# Editing a nanobody against archaeal Alba

The target was the DNA/RNA-binding protein Alba, from Archaea.

Target sequence: MAEESQVMIGKKPVMNYVVACLTAFNSGAKRVVVKARGRSISRAVDVVELLRRAFLKDLNIEKIEIGTQEMSSPDRPKTNVSTIEISLTKKE

Starting nanobody, numbered sequentially along the chain: QVQLVETGGGLVQPGGSLRLSCTASGFTGPIKFMTWYRQAPGKQRELVAVIIVALNIGNYTDSVRGRFTISRDNTKNMVYLQMNSLKPEDTAVYYCNVNDEPSWGQGTQVTVSS

Folding the sequences together gives this model.
């Protein structure tokens, strides 16, 4: 029973991540953190907005954190990737 | 690959009821959620309801909440939409979907007219 669940946004349709958030809240999570990097950041916003507009009108966006993550591997040049973390709670 | 067959549409007077059915087959992975969408003439397809399979919980958009009920048969691969208190603005072709994959059936026409 996690008090906080994380949903990492990837390439699946937006509704898949909306359902993941709904499932987490319905399973007892008090906070859901939607995380995304690079090109997935726009999709993360889409997920949160669809969740709020269609299903959870009282959804609280507790915090939005943006940042940069350095990515490197032994065989590839270092790159910096933008990140977002959107923390969500339900009223009651 | 995935086949979706919607049935149960028809012509009904305002205030009436219809029950839509959807049979899904041909999928290769677990069904995590099933949805109903609708598309009125000249409009984009819009979300109506979703059922989360693991929790057996339905969720609805504001325009239908309290009037429509999404449910699933225990035998799997069937989803229903019970539509009560129908209004002219509910007139549309209704589509079901599995896991929001890009396969669609032909839909079923619902017409609510005085």
């Amino acid at each position: 029973m996690a008090e906080e669940s994380q949903v990492m946004i990837g390439k699946k349709p937006v509704m898949n991540y909306v359902v993941a958030c709904l499932t987490a809240f319905n399973s007892g999570a008090k906070r859901v953190v939607v995380k995304a990097r690079g090109r997935s950041i726009s999709r993360a916003v889409d997920v949160v907005e669809l969740l709020r507009r269609a299903f959870l009108k009282d959804l609280n966006i507790e915090k939005i954190e943006i940042g940069t993550q350095e990515m490197s591997s032994p065989d590839r040049p270092k790159t910096n990737v933008s990140t977002i973390e959107i923390s969500l709670t339900k009223k009651e | 690959q995935v086949q979706l067959v919607e049935t149960g549409g028809g012509l009904v007077q305002p205030g009436g009821s219809l029950r839509l059915s959807c049979t899904a087959s041909g999928f290769t992975g677990p069904i995590k959620f099933m949805t109903w969408y609708r598309q009125a003439p000249g409009k984009q397809r819009e979300l109506v309801a979703v059922i989360i399979v693991a929790l057996n919980i339905g969720n609805y958009t504001d325009s239908v909440r309290g009037r429509f009920t999404i449910s699933r048969d225990n035998t799997k691969n069937m989803v229903y939409l019970q539509m009560n208190s129908l209004k002219p603005e509910d007139t549309a072709v209704y589509y079901c979907n599995v896991n929001d994959e890009p396969s669609w059936g032909q839909g079923t026409q619902v017409t609510v007219s005085s």

All structures and outcomes described here are predictions from a structural model, and none was verified by measurement.

## Round 1: Ile52→Val

Ile52, in the binder's CDR2 loop, rested against Val19 and Leu22 on a target helix. The valine form was predicted to perform worse against Alba than the starting design, which remained the working design. Valine kept the contact with Val19 but no longer reached Leu22. Being one carbon shorter, it probably left this hydrophobic patch partly uncovered.

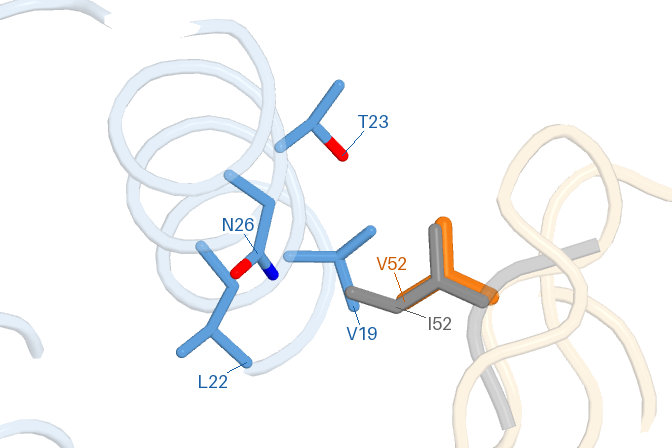
Ile52→Val beside target Val19, Leu22, Thr23 and Asn26, with the old side chain in gray, the new one in orange and target residues in blue. In every panel, a dashed line is a polar contact in that particular model; the text goes by what most predictions agree on, which may be fewer bonds.

## Round 2: Phe33→Asn

Phe33, in the binder's CDR1, lay across the target's Met15, Asn16 and Val19. The asparagine variant was expected to lose much of its affinity and was dropped. The model could not place it on Alba with confidence. A small polar amide probably could not replace the broad surface that the ring offered to Met15 and Val19.

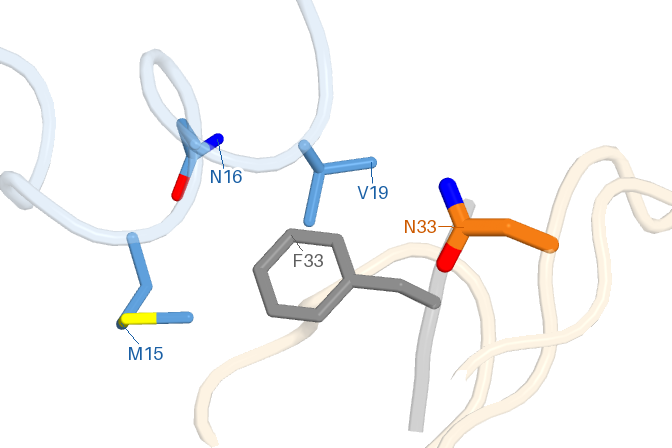
Phe33→Asn with target Met15, Asn16 and Val19.

## Round 3: Val50→Tyr

The binder's Val50, in CDR2, sat against Met15 and Phe55 of the target. Predicted binding after the change to tyrosine was far weaker, so valine stayed. No reliable arrangement of the complex emerged, leaving no new contacts to inspect. Plausibly, a space that suited a compact hydrophobic side chain had no room for a ring and its hydroxyl.

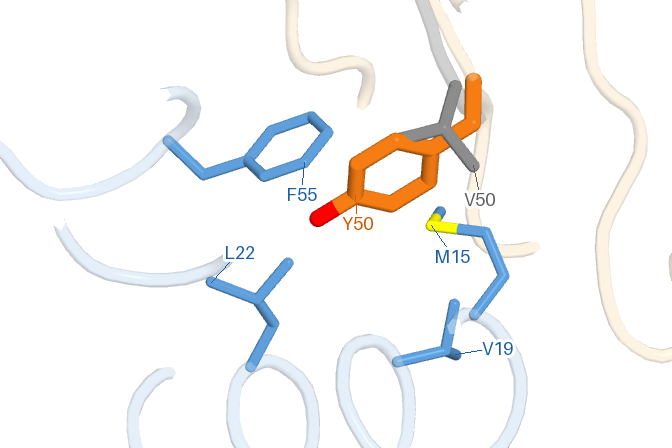
Val50→Tyr with target Met15, Val19, Leu22 and Phe55.

## Round 4: Ile52→Leu

This edit moved the branch point of the binder side chain covering target Val19 and Leu22. The leucine form was modelled to perform on a par with the working design, and isoleucine was retained. Leucine touched both residues, suggesting that size and hydrophobicity mattered more than exact branching. Elsewhere, binder Asn59 met target Leu22, binder Thr61 met target Ala54, and binder Arg65 hydrogen-bonded to the backbone of target Phe55, all without a net benefit.

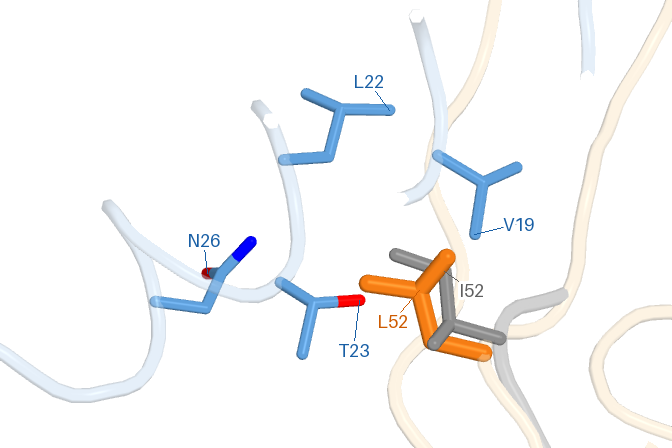
Ile52→Leu with target Val19, Leu22, Thr23 and Asn26.

## Round 5: Leu55→Tyr

Leu55, in the binder's CDR2, leaned on two polar residues of the target helix, Thr23 and Asn26. The tyrosine variant was predicted to lose affinity and was not kept. Tyrosine still touched Thr23 and added a hydrogen bond to target Ser27, but gave up Asn26. Its rigid ring seemed unable to serve this whole cluster at once.

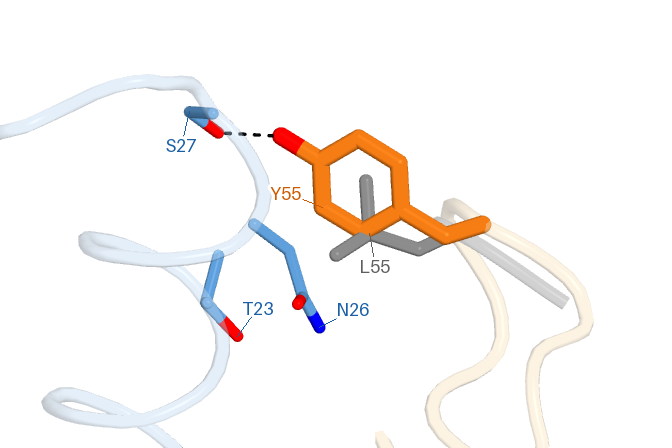
Leu55→Tyr with target Thr23, Asn26 and Ser27.

## Round 6: Leu55→Gln

The same binder leucine, lying against target Thr23 and Asn26, was exchanged for glutamine. Computed binding was stronger, and this variant became the working design.

Glutamine preserved both contacts while hydrogen-bonding to the backbone of Thr23 and to target Asn26 and Ser27. A flexible side chain ending in an amide, which can both donate and accept hydrogen bonds, probably matched this polar patch better than leucine had. Binder Asn59 and Thr61 also met target Leu22 and Ala54, respectively, although those contacts had appeared in round 4 without any gain.

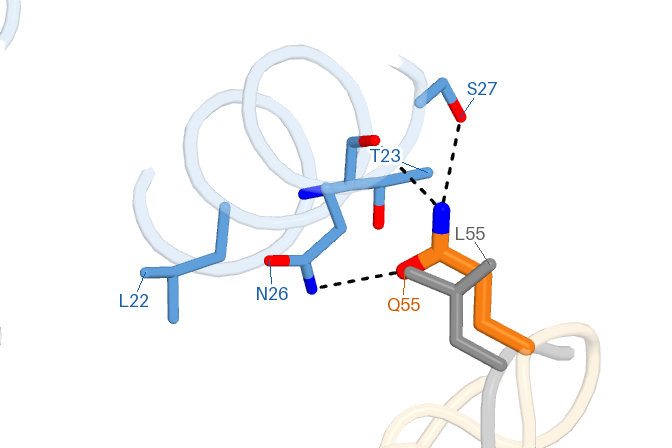
Leu55→Gln with target Leu22, Thr23, Asn26 and Ser27.

## Round 7: Phe33→Tyr

Here a hydroxyl was added to the binder ring that covered target Met15, Asn16 and Val19. The tyrosine form was predicted to perform about as well as the working design, which kept phenylalanine. Tyrosine held the same contacts and formed a hydrogen bond to the backbone of Asn16. Taken with round 2, this suggested that the ring did the work. The new bond may only have repaid the cost of stripping water from the hydroxyl.

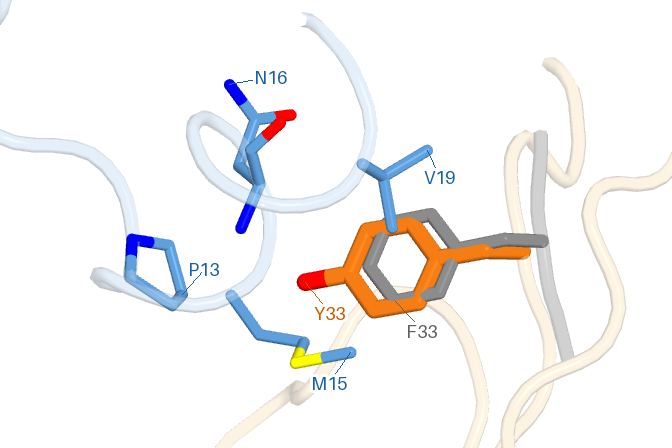
Phe33→Tyr with target Pro13, Met15, Asn16 and Val19.

## Round 8: Ile52→Tyr

An aromatic ring replaced the binder's Ile52, the partner of target Val19 and Leu22. This variant was expected to lose a great deal of affinity and was set aside. The nanobody adopted a different pose, in which tyrosine touched the target's Leu22, Phe55 and Leu56. The ring was probably too large for the original site, so its new contacts came at the expense of the earlier fit.

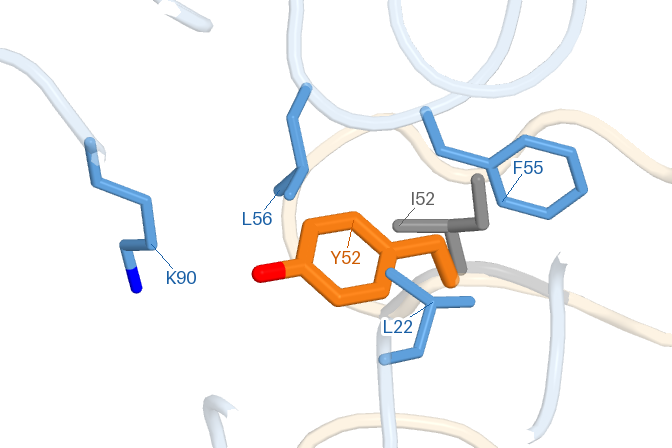
Ile52→Tyr with target Leu22, Phe55, Leu56 and Lys90, the old binder laid onto the new pose.

## Round 9: Gln55→Asn

The binder's Gln55 hydrogen-bonded to the target's Thr23 backbone, Asn26 and Ser27. Modelled binding after shortening it to asparagine was weaker, so glutamine stayed. Asparagine only grazed Thr23 and Asn26, and the hydrogen bonds disappeared. It carried the same amide on a chain one methylene shorter, which pointed to reach as the missing ingredient.

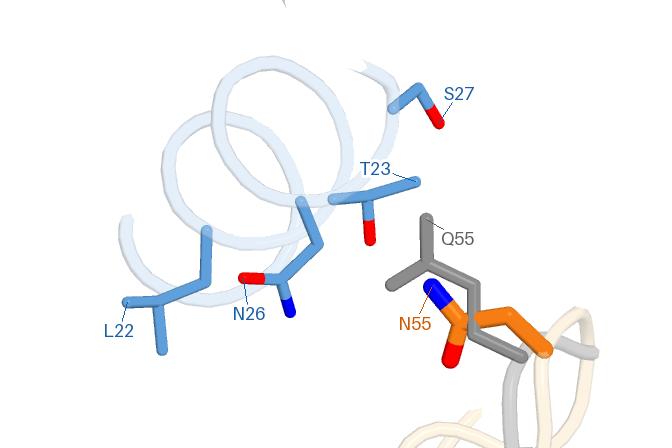
Gln55→Asn with target Leu22, Thr23, Asn26 and Ser27.

## Round 10: Asn59→Leu

Asn59, in the binder's CDR2, lay against the hydrophobic Leu22 and Phe55 of the target. The leucine form was computed to perform on a par with the working design and was not adopted. Leucine touched the same pair, while binder Thr61 lost contact with target Ala54. Asparagine and leucine are similar in shape, so this position may have cared more about size than polarity.

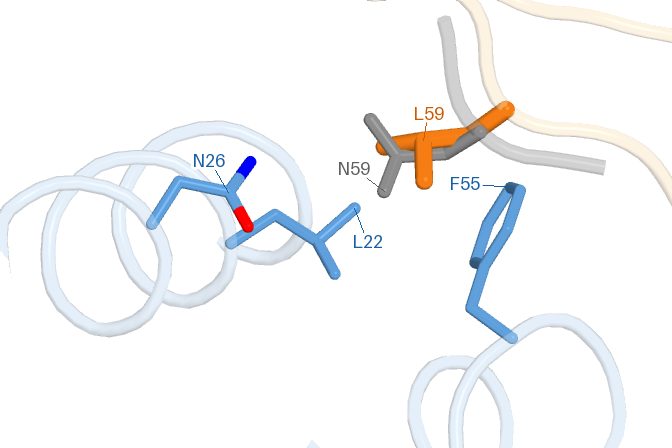
Asn59→Leu with target Leu22, Asn26 and Phe55.

## Round 11: Asp100→Gly

Asp100, in the binder's CDR3, rested on the target's Met15. The glycine variant was predicted to gain affinity and became the working design, now carrying both Gln55 and Gly100. Glycine merely brushed target Pro13 and Met15, so new contacts did not explain the gain. Removing a charged group from beside a hydrophobic methionine may have helped, as may glycine's greater backbone freedom, but this edit could not distinguish the two.

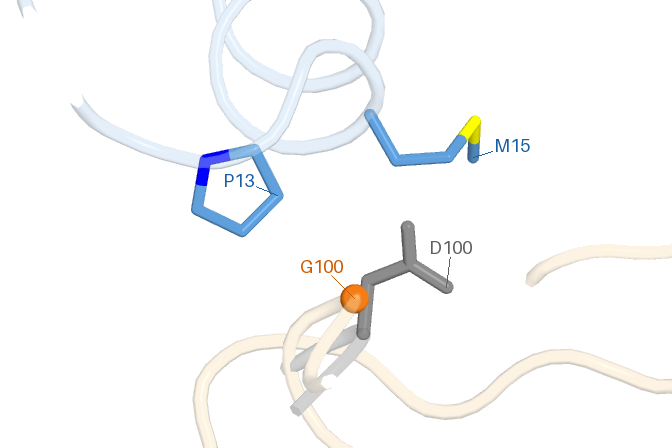
Asp100→Gly with target Pro13 and Met15.

## Round 12: Asn99→Val

The binder's neighboring Asn99 made a backbone hydrogen bond to target Asn16. Predicted binding after the switch to valine was far weaker, and asparagine was retained.

The pose shifted, bringing valine against target Leu22 and Thr23. Binder Phe33 lost target Met15, and binder Leu47 lost target Leu50. Binder Lys32 also moved away from the like-charged target Lys12, but any relief was evidently insufficient. Valine could in principle make the same backbone bond, so its branched side chain may have disturbed the loop shape that supported it.

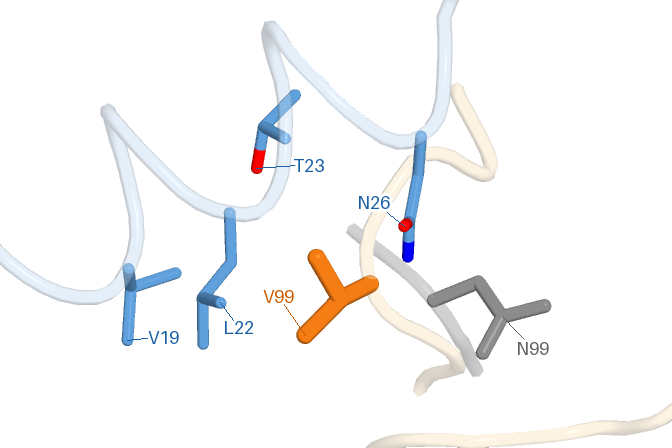
Asn99→Val with target Val19, Leu22, Thr23 and Asn26, the old binder laid onto the new pose.

## Round 13: Ile52→Gln

This edit put an amide where the binder's Ile52 met target Val19 and Leu22. The glutamine form was expected to perform worse than the working design and was discarded. Gln52 left both hydrophobic residues to touch and hydrogen-bond with target Thr23. Meanwhile, binder Gln55 lost its hold on Thr23 and its hydrogen bond to target Asn26. The two glutamines appeared to compete for one polar patch, leaving the hydrophobic one unattended.

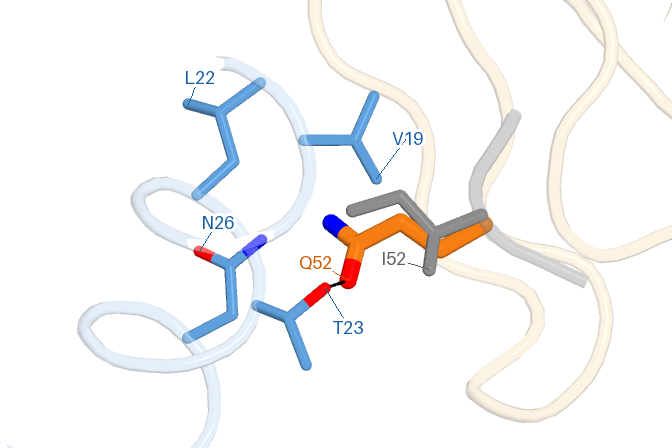
Ile52→Gln with target Val19, Leu22, Thr23 and Asn26.

## Round 14: Asn59→Tyr

The binder's Asn59, still against target Leu22 and Phe55, was replaced with tyrosine. The variant was modelled to suffer a large loss of affinity, so Asn59 stayed. Tyrosine kept both contacts and hydrogen-bonded to target Asn26, which binder Gln55 now also pressed against. These contacts did not account for the loss. Since leucine had been tolerated here, crowding by the larger ring was one possibility.

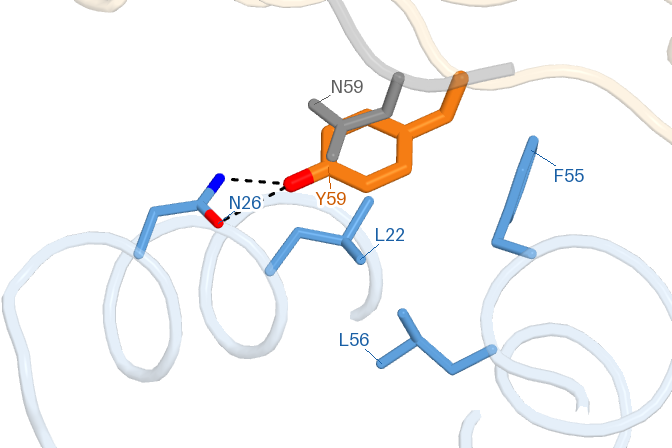
Asn59→Tyr with target Leu22, Asn26, Phe55 and Leu56.

## Round 15: Gln55→Tyr

In the working design, binder Gln55 lay against target Thr23 and hydrogen-bonded to its backbone, as well as to Asn26 and Ser27. Computed binding with tyrosine in its place was far weaker, and the edit was rejected. As in round 5, tyrosine touched Thr23 and bonded only to Ser27. The drop was probably steeper this time because it gave up glutamine's hydrogen-bond network, which leucine had never offered.

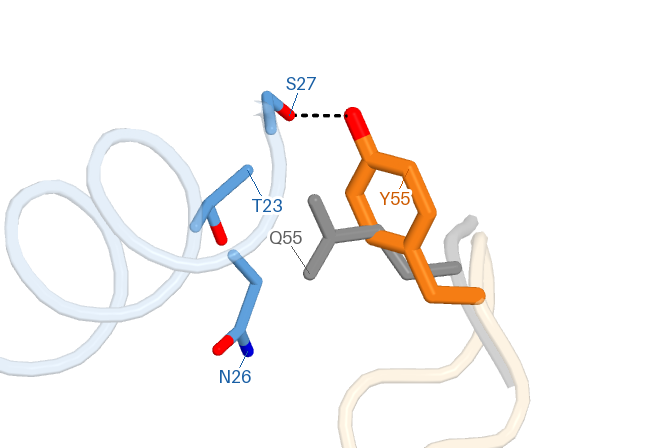
Gln55→Tyr with target Thr23, Asn26 and Ser27.

## Round 16: Gln55→Asn

Binder Gln55, bridging target Thr23, Asn26 and Ser27, was shortened again, now with Gly100 present. The asparagine form was predicted to perform worse than the working design, which kept glutamine. Only a faint contact with Asn26 remained. The agreement with round 9 supported the idea that the amide needed glutamine's length to reach its partners.

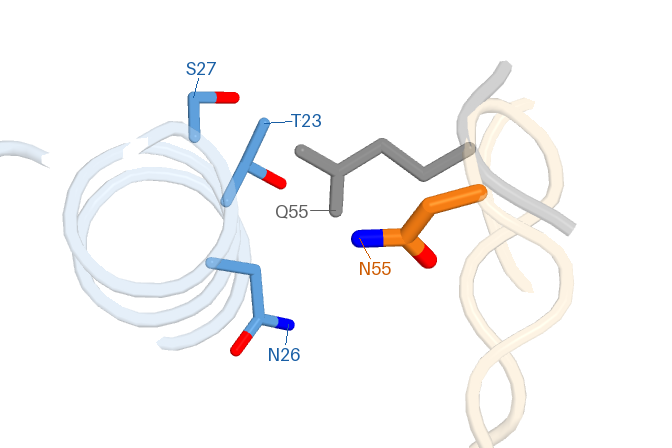
Gln55→Asn with target Thr23, Asn26 and Ser27.

## Round 17: Ile57→Leu

Ile57, in the binder's CDR2, rested against the target's Asn26. The leucine variant was expected to keep roughly the affinity of the working design, and isoleucine stayed. Leucine made the same contact, suggesting that this position was indifferent to where the side chain branched.

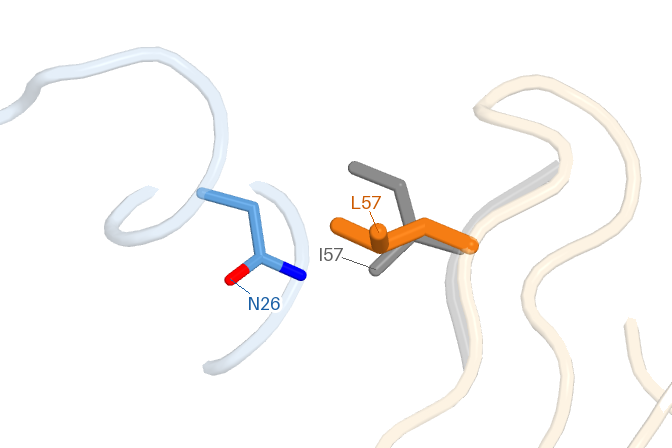
Ile57→Leu with target Asn26.

## The resulting design

The best design overall carried Leu55→Gln and Asp100→Gly. It was predicted to bind far better than the starting nanobody, although the model was only moderately confident of its interface.

Final sequence: QVQLVETGGGLVQPGGSLRLSCTASGFTGPIKFMTWYRQAPGKQRELVAVIIVAQNIGNYTDSVRGRFTISRDNTKNMVYLQMNSLKPEDTAVYYCNVNGEPSWGQGTQVTVSS

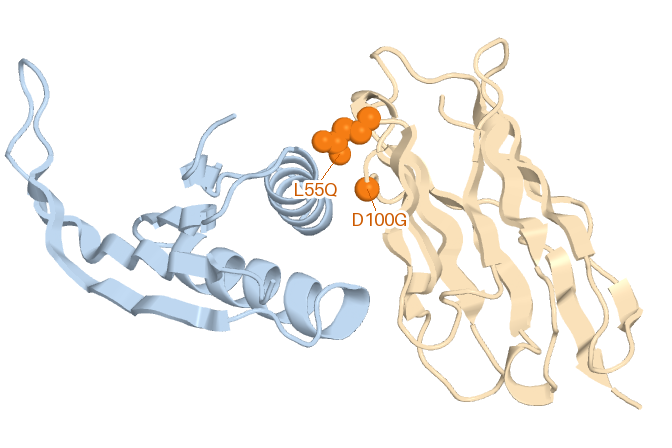
The whole final complex, with the target in pale blue, the binder in pale orange and the side chains that differ from the start as orange spheres.

## What Alba wanted from a binder

The predictions favored closely sized hydrophobic cover for the target's Met15, Val19, Leu22 and Phe55. On the binder, that meant an aromatic ring at position 33, a compact valine at 50, and isoleucine or leucine at 52. Position 59 accepted asparagine or leucine. The framework added Leu47 against target Met15, Leu50 and Phe55, with Thr61, Asp62 and Arg65 meeting target Ala54, Lys57 and the Phe55 backbone, respectively, though none of these was edited.

At the polar patch of target Thr23, Asn26 and Ser27, the predictions favored glutamine at binder position 55, long and flexible enough to bond with all three. Either isoleucine or leucine served at 57. In CDR3, they favored keeping Asn99, with its backbone bond to target Asn16, and glycine over aspartate at 100.

The predictions argued against tyrosine at binder positions 50, 52, 55 and 59, shorter side chains at 52 and 55, amides at 33 and 52, and valine at 99. An added hydrogen bond was not enough by itself: the edit that turned new bonds into a predicted gain also preserved the packing already there.